A proline in a short loop between helices is the most distinctive residue of this site on a DoxX family protein from Mycobacteriaceae. Around it lie exposed backbone, a patch of aliphatic side chains and several aspartates. The binder is a nanobody, numbered sequentially along its chain rather than by an antibody scheme. All structures and effects here come from computational prediction, and none is measured.

Target: MTDAAENTDGKKGLLAGIGLTLAGLAHFIKPDLFTGITATAFPQDIDKHLKVNGSIETALGVGLIVPPTRKVATIGVLGYVLYLVANVARNR

Starting nanobody: QVQLVESGGALVQPGGSLRLSCAASGFSISGRYVRWYRQAPGKEREWVAGMLEDGGVISYEDSVKGRFTISRDDARNTVYLQMNSLKPEDTAVYYCNVFIGRSYWGQGTQVTVSS

Backbone model:
């Protein structure tokens, strides 16, 4: 029971981490995919924020993949979401 | 090749109005984030307005809100900036910008607001 639950949680963390890492890297490969979201939060300077957000998401994604850093990375994801929401609210 | 050509810059009196145009060629502006910037002598270039095609993302720098209106005509591949209630502080070279994987810039058009 414990091993099955632990394997499921590890698998979820790994899959979430892979997905977030790919999303972060996609900012550098196909930045046009993120222009709408980035322009909503950071209308003044999307060029910089595409790179900053891509870097943050990549780092958080890698942190989720690696078990020792997964808890810290999860907290980081919550902080990143708050950062995005705050910026959207400020540029309404 | 992507080219942006701004026009419409002129000398106007305070309180006056001016409409800037930015004609794009080499690419369609449809679906692209378009922006206006300005640069006064001795100052850094500053963002003025931005607009995404969907019309749901339109934003302005605080000092121009209510006076400037960004718009676009995708059929003519052109971006506009309607500037009303002009002040001497609005004196600058105005630049059009389009994001297509990266920023592309025009050469600018001079707007001077003076008595």
């Amino acid at each position: 029971m414990t091993d099955a639950a632990e394997n499921t949680d590890g698998k979820k963390g790994l899959l979430a981490g892979i997905g977030l890492t790919l999303a972060g890297l996609a900012h550098f490969i196909k930045p046009d995919l993120f222009t709408g979201i980035t322009a909503t939060a950071f209308p003044q300077d999307i060029d910089k924020h595409l790179k900053v957000n891509g870097s943050i998401e990549t780092a958080l994604g890698v942190g989720l993949i690696v078990p020792p850093t997964r808890k810290v990375a999860t907290i980081g994801v919550l902080g990143y979401v708050l950062y995005l929401v705050a910026n959207v609210a400020r540029n309404r | 090749q992507v080219q942006l050509v701004e026009s419409g810059g002129a000398l106007v009196q305070p309180g006056g109005s001016l409409r800037l145009s930015c004609a794009a060629s080499g690419f369609s502006i449809s679906g692209r984030y378009v922006r206006w910037y300005r640069q006064a002598p001795g100052k850094e270039r500053e963002w003025v307005a931005g607009m995404l095609e969907d019309g749901g993302v339109i934003s302005y720098e605080d000092s121009v809100k209510g006076r400037f209106t960004i718009s676009r005509d995708d059929a003519r591949n052109t971006v506009y900036l309607q500037m009303n209630s002009l002040k001497p502080e609005d004196t600058a070279v105005y630049y059009c910008n389009v994001f297509i994987g990266r920023s592309y810039w025009g050469q600018g058009t001079q707007v001077t607001v003076s008595s």

At the start, the binder's R32 and R35 form salt bridges with the target's D32 and D47, respectively. Binder Y33 and F99 cover the aliphatic patch, framework residues Y37 and W47 hydrogen-bond to the target loop, and G101 and S103 in CDR3 reach the same aspartates as the arginines. Every substitution is in the binder, and each mutant is compared with the parent sequence, meaning the best design up to that point.

## Mutant 1: R35->H/S59->D

R35->H/S59->D is predicted to be strongly deleterious. In the parent sequence, R35 in CDR1 pairs with target D47, and S59 in CDR2 rests against target P43. Histidine is shorter than arginine and mostly uncharged, while aspartate brings negative charge to an already acidic site. Either could hurt, but the mutant has no reliable docked structure to tell us which.

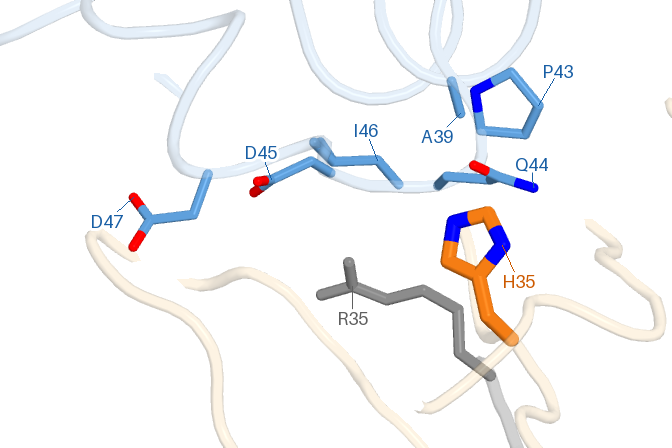
R35->H near target I46 and D47, with the old side chain in gray, the new one in orange and target residues in blue. Throughout, dashed lines are the polar contacts of just the one model drawn; the text counts only contacts that most of the models share.

## Mutant 2: Y33->T/F99->Y

With Y33->T/F99->Y, predicted binding is greatly reduced. Y33 in CDR1 normally lies against target T35, A39 and I46 and hydrogen-bonds to the P43 backbone. F99 in CDR3 sits among target P31, I46, D47 and L50. Threonine probably cannot span the first patch, and tyrosine adds a hydroxyl to the largely nonpolar second one. No convincing binding mode emerges, and the effects cannot be separated.

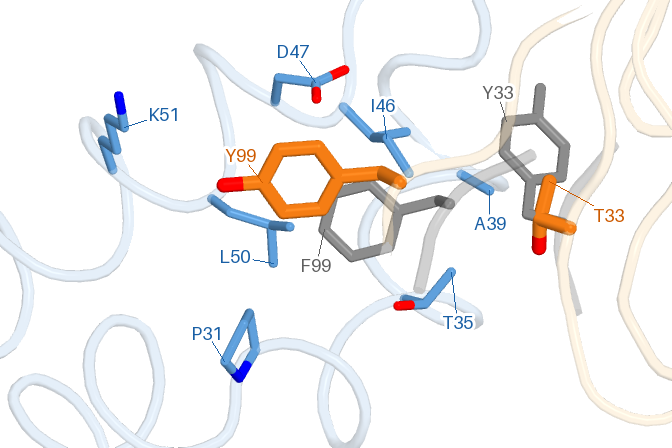
Y33->T/F99->Y laid onto the parent's pose, near target P31, T35, A39, I46 and L50.

## Mutant 3: Y33->T/S59->P

Y33->T/S59->P scores far below the parent sequence, and its placement on the target is uncertain. The ring and hydroxyl of Y33 are gone again. Proline replaces the serine that touches target P43, and since it lacks a backbone NH, it could also distort the binder's strand here.

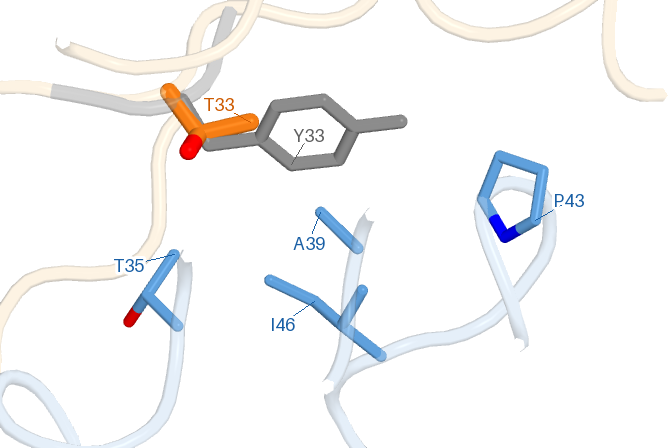
Y33->T laid onto the parent's pose, beside target T35, A39, P43 and I46.

## Mutant 4: S59->W

S59->W is predicted to be highly beneficial. Serine reaches only target P43, whereas tryptophan covers A39 and T40 as well, and binder R35 picks up a contact with target I46. The likely reason is that these small target side chains leave a shallow surface for a broad indole ring to bury. W59 is carried forward.

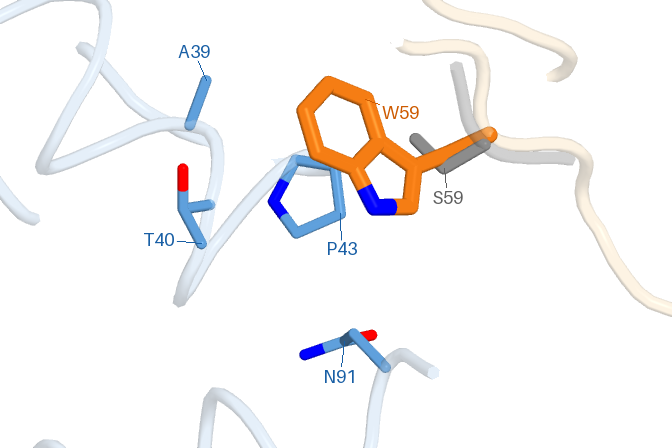
S59->W with target A39, T40, P43 and N91.

## Mutant 5: R32->H/R35->L

Predicted binding is sharply reduced by R32->H/R35->L. Both salt bridges disappear: binder H32 finds no stable partner, and L35 only grazes target P43, where arginine engaged I46 and D47. Binder Y37 also loses its hydrogen bond to the target Q44 backbone. The replacements seem to lack the reach and charge that the aspartates call for.

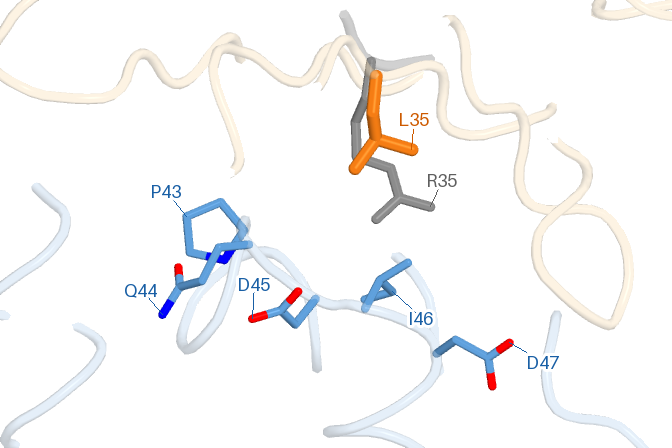
R35->L beside target P43, I46 and D47.

## Mutant 6: I100->N/S103->Q

The CDR3 pair I100->N/S103->Q is predicted to be very harmful. In the parent sequence, I100 only brushes target D32, but S103 hydrogen-bonds to target D47 through both backbone and side chain. Glutamine may be too long to keep that arrangement. With no dependable model of the complex, though, the asparagine cannot be cleared.

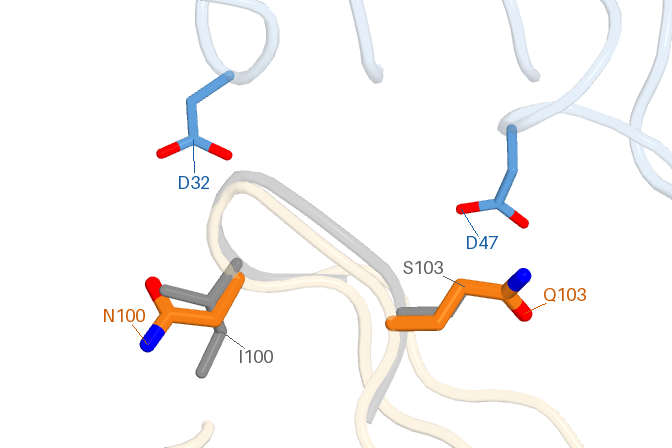
I100->N/S103->Q with target D32 and D47.

## Mutant 7: R32->Q/R35->Y

R32->Q/R35->Y scores far below the parent sequence and does not dock convincingly. Glutamine and tyrosine can donate hydrogen bonds, but neither supplies the charge that paired the arginines with target D32 and D47. A rigid ring at binder position 35 may also fit poorly where a flexible chain lay against target I46.

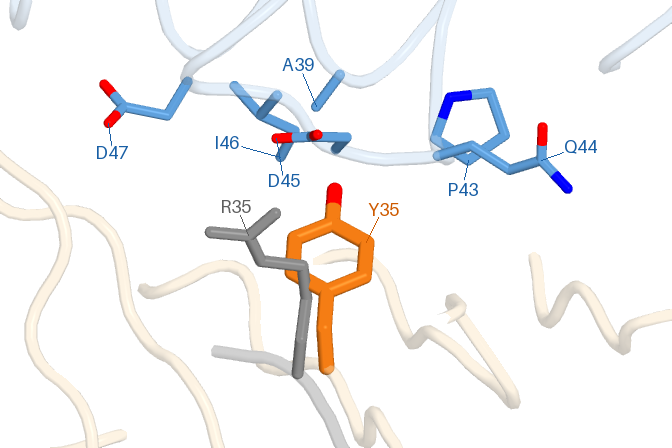
R35->Y near target P43, I46 and D47.

## Mutant 8: E53->N/I100->K

For E53->N/I100->K, predicted binding is improved. Position 53 in CDR2 has no lasting target contact before or after, and K100, like the isoleucine, only skims target D32. Elsewhere, binder W59 gains a hydrogen bond to the target N91 backbone, and target T35 now meets binder F99 instead of Y33.

The direct contacts explain little. Removing a negative charge and adding a positive one may suit the acidic site, but neither substitution is tested alone. Both join W59 in the parent sequence.

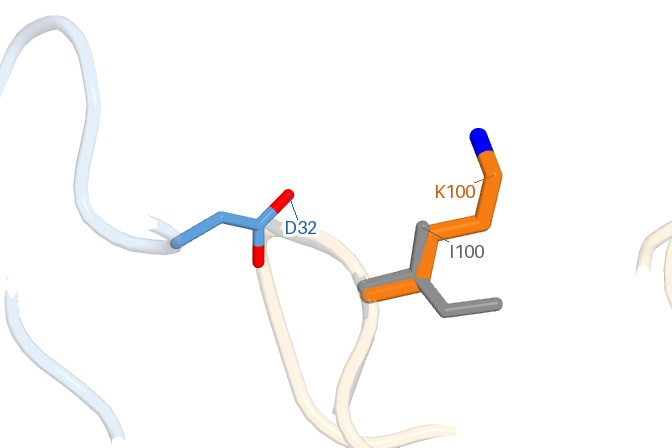
I100->K near target D32.

## Mutant 9: G56->S/W59->S

G56->S/W59->S is predicted to be deleterious. Position 56 in CDR2 stays off the target either way. Returning to serine at 59 keeps the contact with target P43 but gives up A39, T40 and N91, and binder R35 loses target I46. This mirrors mutant 4, so the missing tryptophan is the likelier cause.

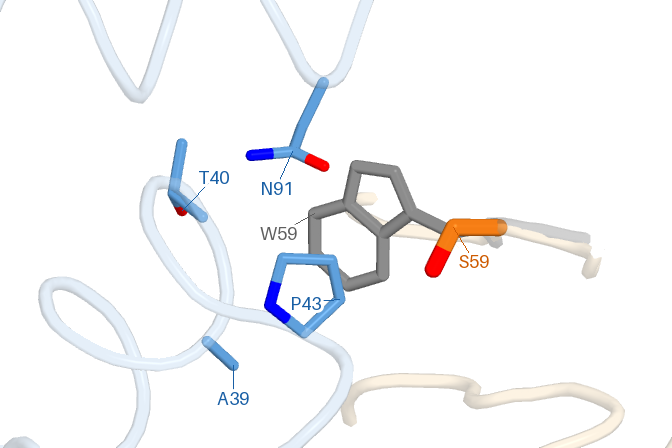
W59->S with target A39, T40, P43 and N91.

## Mutant 10: R32->Y/F99->N

R32->Y/F99->N leaves predicted binding heavily reduced, with no trustworthy placement of the nanobody. Tyrosine cannot reproduce the salt bridge to target D32. Asparagine is small and polar, presumably a poor substitute for a ring that touches target P31, T35, I46, D47 and L50. Their separate shares are unknown.

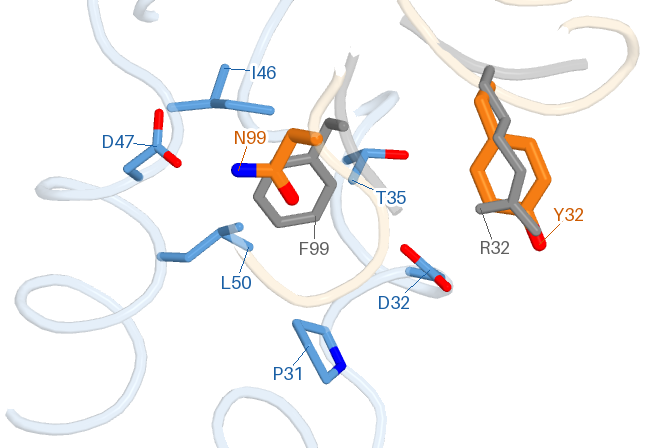
R32->Y/F99->N laid onto the parent's pose, near target P31, D32, I46 and L50.

## Mutant 11: Y33->M/F99->L

Y33->M/F99->L is predicted to be severely harmful, and the complex is again poorly defined. Both positions stay hydrophobic, but the flat rings on either side of target I46 are gone, along with the hydroxyl that can bond to the target P43 backbone. Hydrophobicity alone appears insufficient for at least one of them.

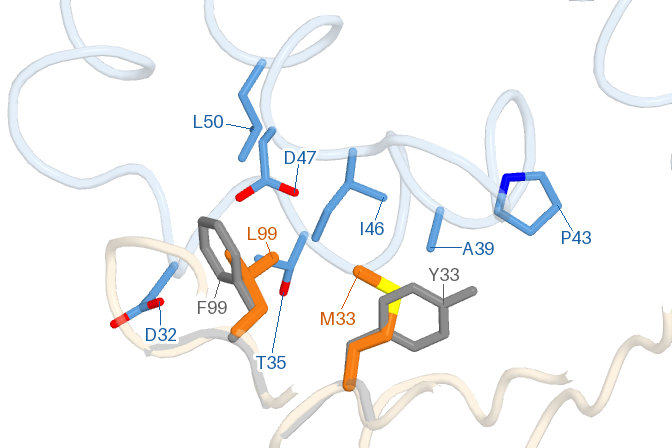
Y33->M/F99->L laid onto the parent's pose, near target A39, P43, I46 and L50.

## Mutant 12: R32->D/R35->T

R32->D/R35->T scores below the parent sequence. The new aspartate makes no lasting contact, and the threonine just reaches target P43, so both salt bridges are lost. Binder S103 loses its backbone bond to target D47, Y37 shifts its bond from the backbone of target Q44 to that of D45, and Y33 regains target T35.

Despite the charge reversal, the penalty is milder than in mutants 5 and 7. Lost salt bridges therefore cannot be the whole story there, and the contacts do not explain the difference.

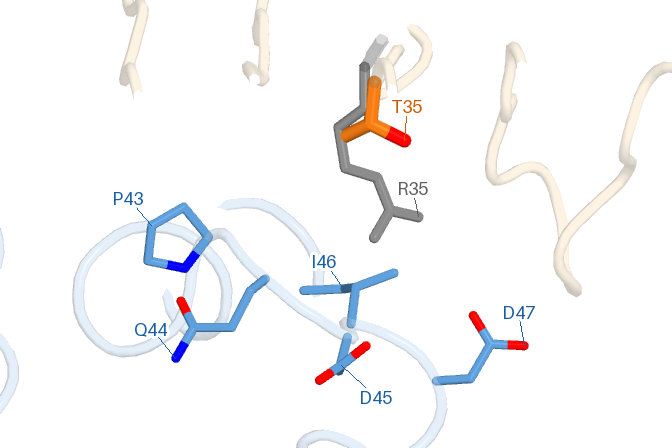
R35->T beside target P43, D45, I46 and D47.

## Mutant 13: G101->L

G101->L is predicted to be harmful. Leucine keeps glycine's backbone hydrogen bond to target D32 and adds packing against P31 and D32, but binder S103 loses its backbone bond to target D47. The branched side chain may nudge CDR3 out of position, costing more than the added surface is worth.

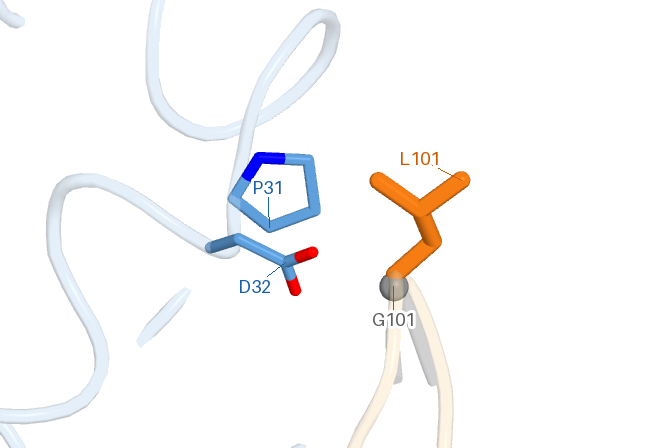
G101->L with target P31 and D32.

## Mutant 14: F99->W/G101->L

With F99->W/G101->L, predicted binding is drastically reduced and no clear docking arrangement remains. The leucine is already unfavorable alone, but this drop is larger. That suggests tryptophan is too bulky for the space F99 fills between target P31, I46 and L50, at least alongside L101.

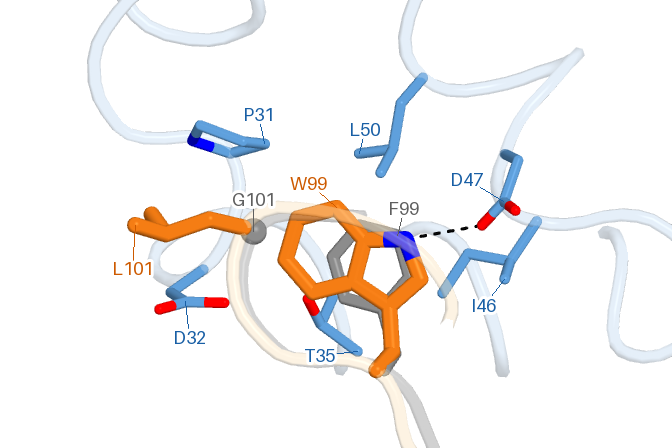
F99->W/G101->L near target P31, D32, I46 and L50.

## Mutant 15: G101->M

G101->M is predicted to be neutral. Like leucine, methionine lies against target P31 and D32 and preserves the backbone bond to D32, but here binder S103 keeps its hold on target D47. Target T35 passes from binder F99 to Y33. An unbranched chain is perhaps easier to accommodate, though it brings no net gain, and G101 stays.

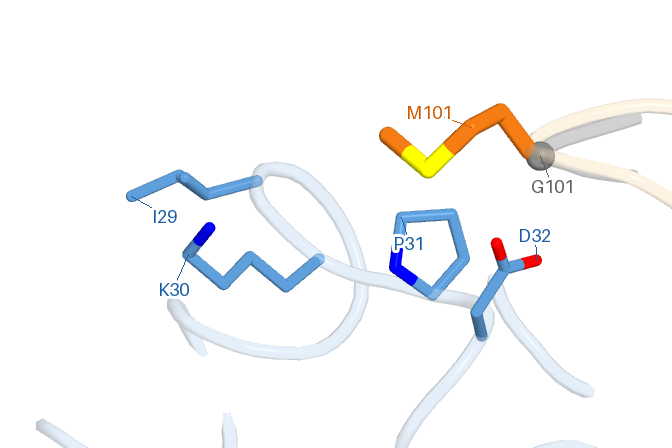
G101->M with target I29, K30, P31 and D32.

## Mutant 16: Y33->T

On its own, Y33->T scores far below the parent sequence and yields no credible complex. Tyrosine covers target A39, P43 and I46 while bonding to the P43 backbone, and threonine, despite its hydroxyl, is probably too short for either job. This substitution could by itself account for mutants 2 and 3, so those say little about F99->Y or S59->P.

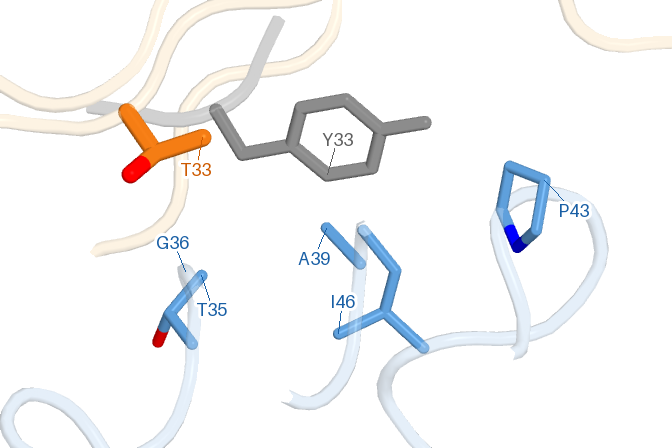
Y33->T with target T35, A39, P43 and I46.

## Mutant 17: F99->L

F99->L is predicted to be strongly deleterious. Leucine retains target T35 but loses P31, I46, D47 and L50. The damage spreads: binder R35 leaves target I46, and Y37 and W47 lose their bonds to the backbone of target Q44 and P43, respectively. The phenyl ring apparently seats the nanobody so that these other contacts can form.

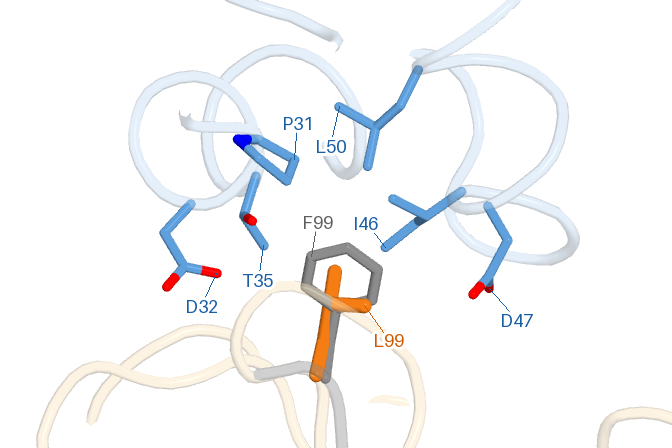
F99->L with target P31, T35, I46, D47 and L50.

## Mutant 18: G55->F

Predicted binding is essentially unchanged by G55->F. Neither glycine nor phenylalanine at this CDR2 position engages the target, and the only contact change is target T35 moving from binder F99 to Y33. A ring with nothing to bury presumably adds nothing, and G55 is kept.

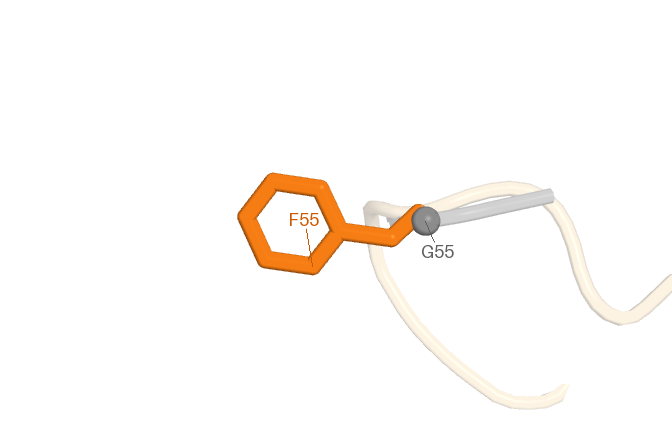
G55->F, with no target residue close enough to be drawn.

## What the target wants

The best design is mutant 8, which carries E53->N/S59->W/I100->K relative to the start. It scores far above the starting nanobody, although its modelled interface is only moderately confident.

Final nanobody: QVQLVESGGALVQPGGSLRLSCAASGFSISGRYVRWYRQAPGKEREWVAGMLNDGGVIWYEDSVKGRFTISRDDARNTVYLQMNSLKPEDTAVYYCNVFKGRSYWGQGTQVTVSS

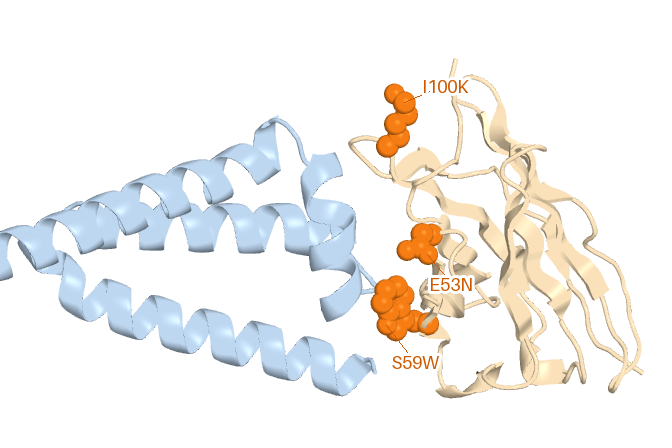
The whole final complex, with the target in pale blue, the binder in pale orange and the side chains that differ from the start as orange spheres.

The predictions favor aromatic side chains fitted to particular patches, and this is where single substitutions give the clearest evidence. Binder position 33 wants tyrosine, to cover target A39, P43 and I46 and bond to the loop backbone. Position 99 wants phenylalanine against target P31, I46 and L50. Position 59 wants tryptophan across target A39, T40, P43 and N91. Framework Y37 and W47 also hold the target loop, and L52 touches target G36, but these are never varied.

Around that core, the predictions favor arginines at binder positions 32 and 35, facing target D32 and D47, and a CDR3 whose G101 and S103 hydrogen-bond to the same aspartates. N53 and K100 together add a predicted benefit, possibly through charge. Apart from G101, these preferences rest on paired substitutions and are less firmly assigned.

The changes to avoid are shrinking the aromatics, replacing the arginines, and adding bulk that seems to displace CDR3, such as leucine at 101. Methionine at 101 and phenylalanine at 55 are predicted to be harmless but offer no advantage.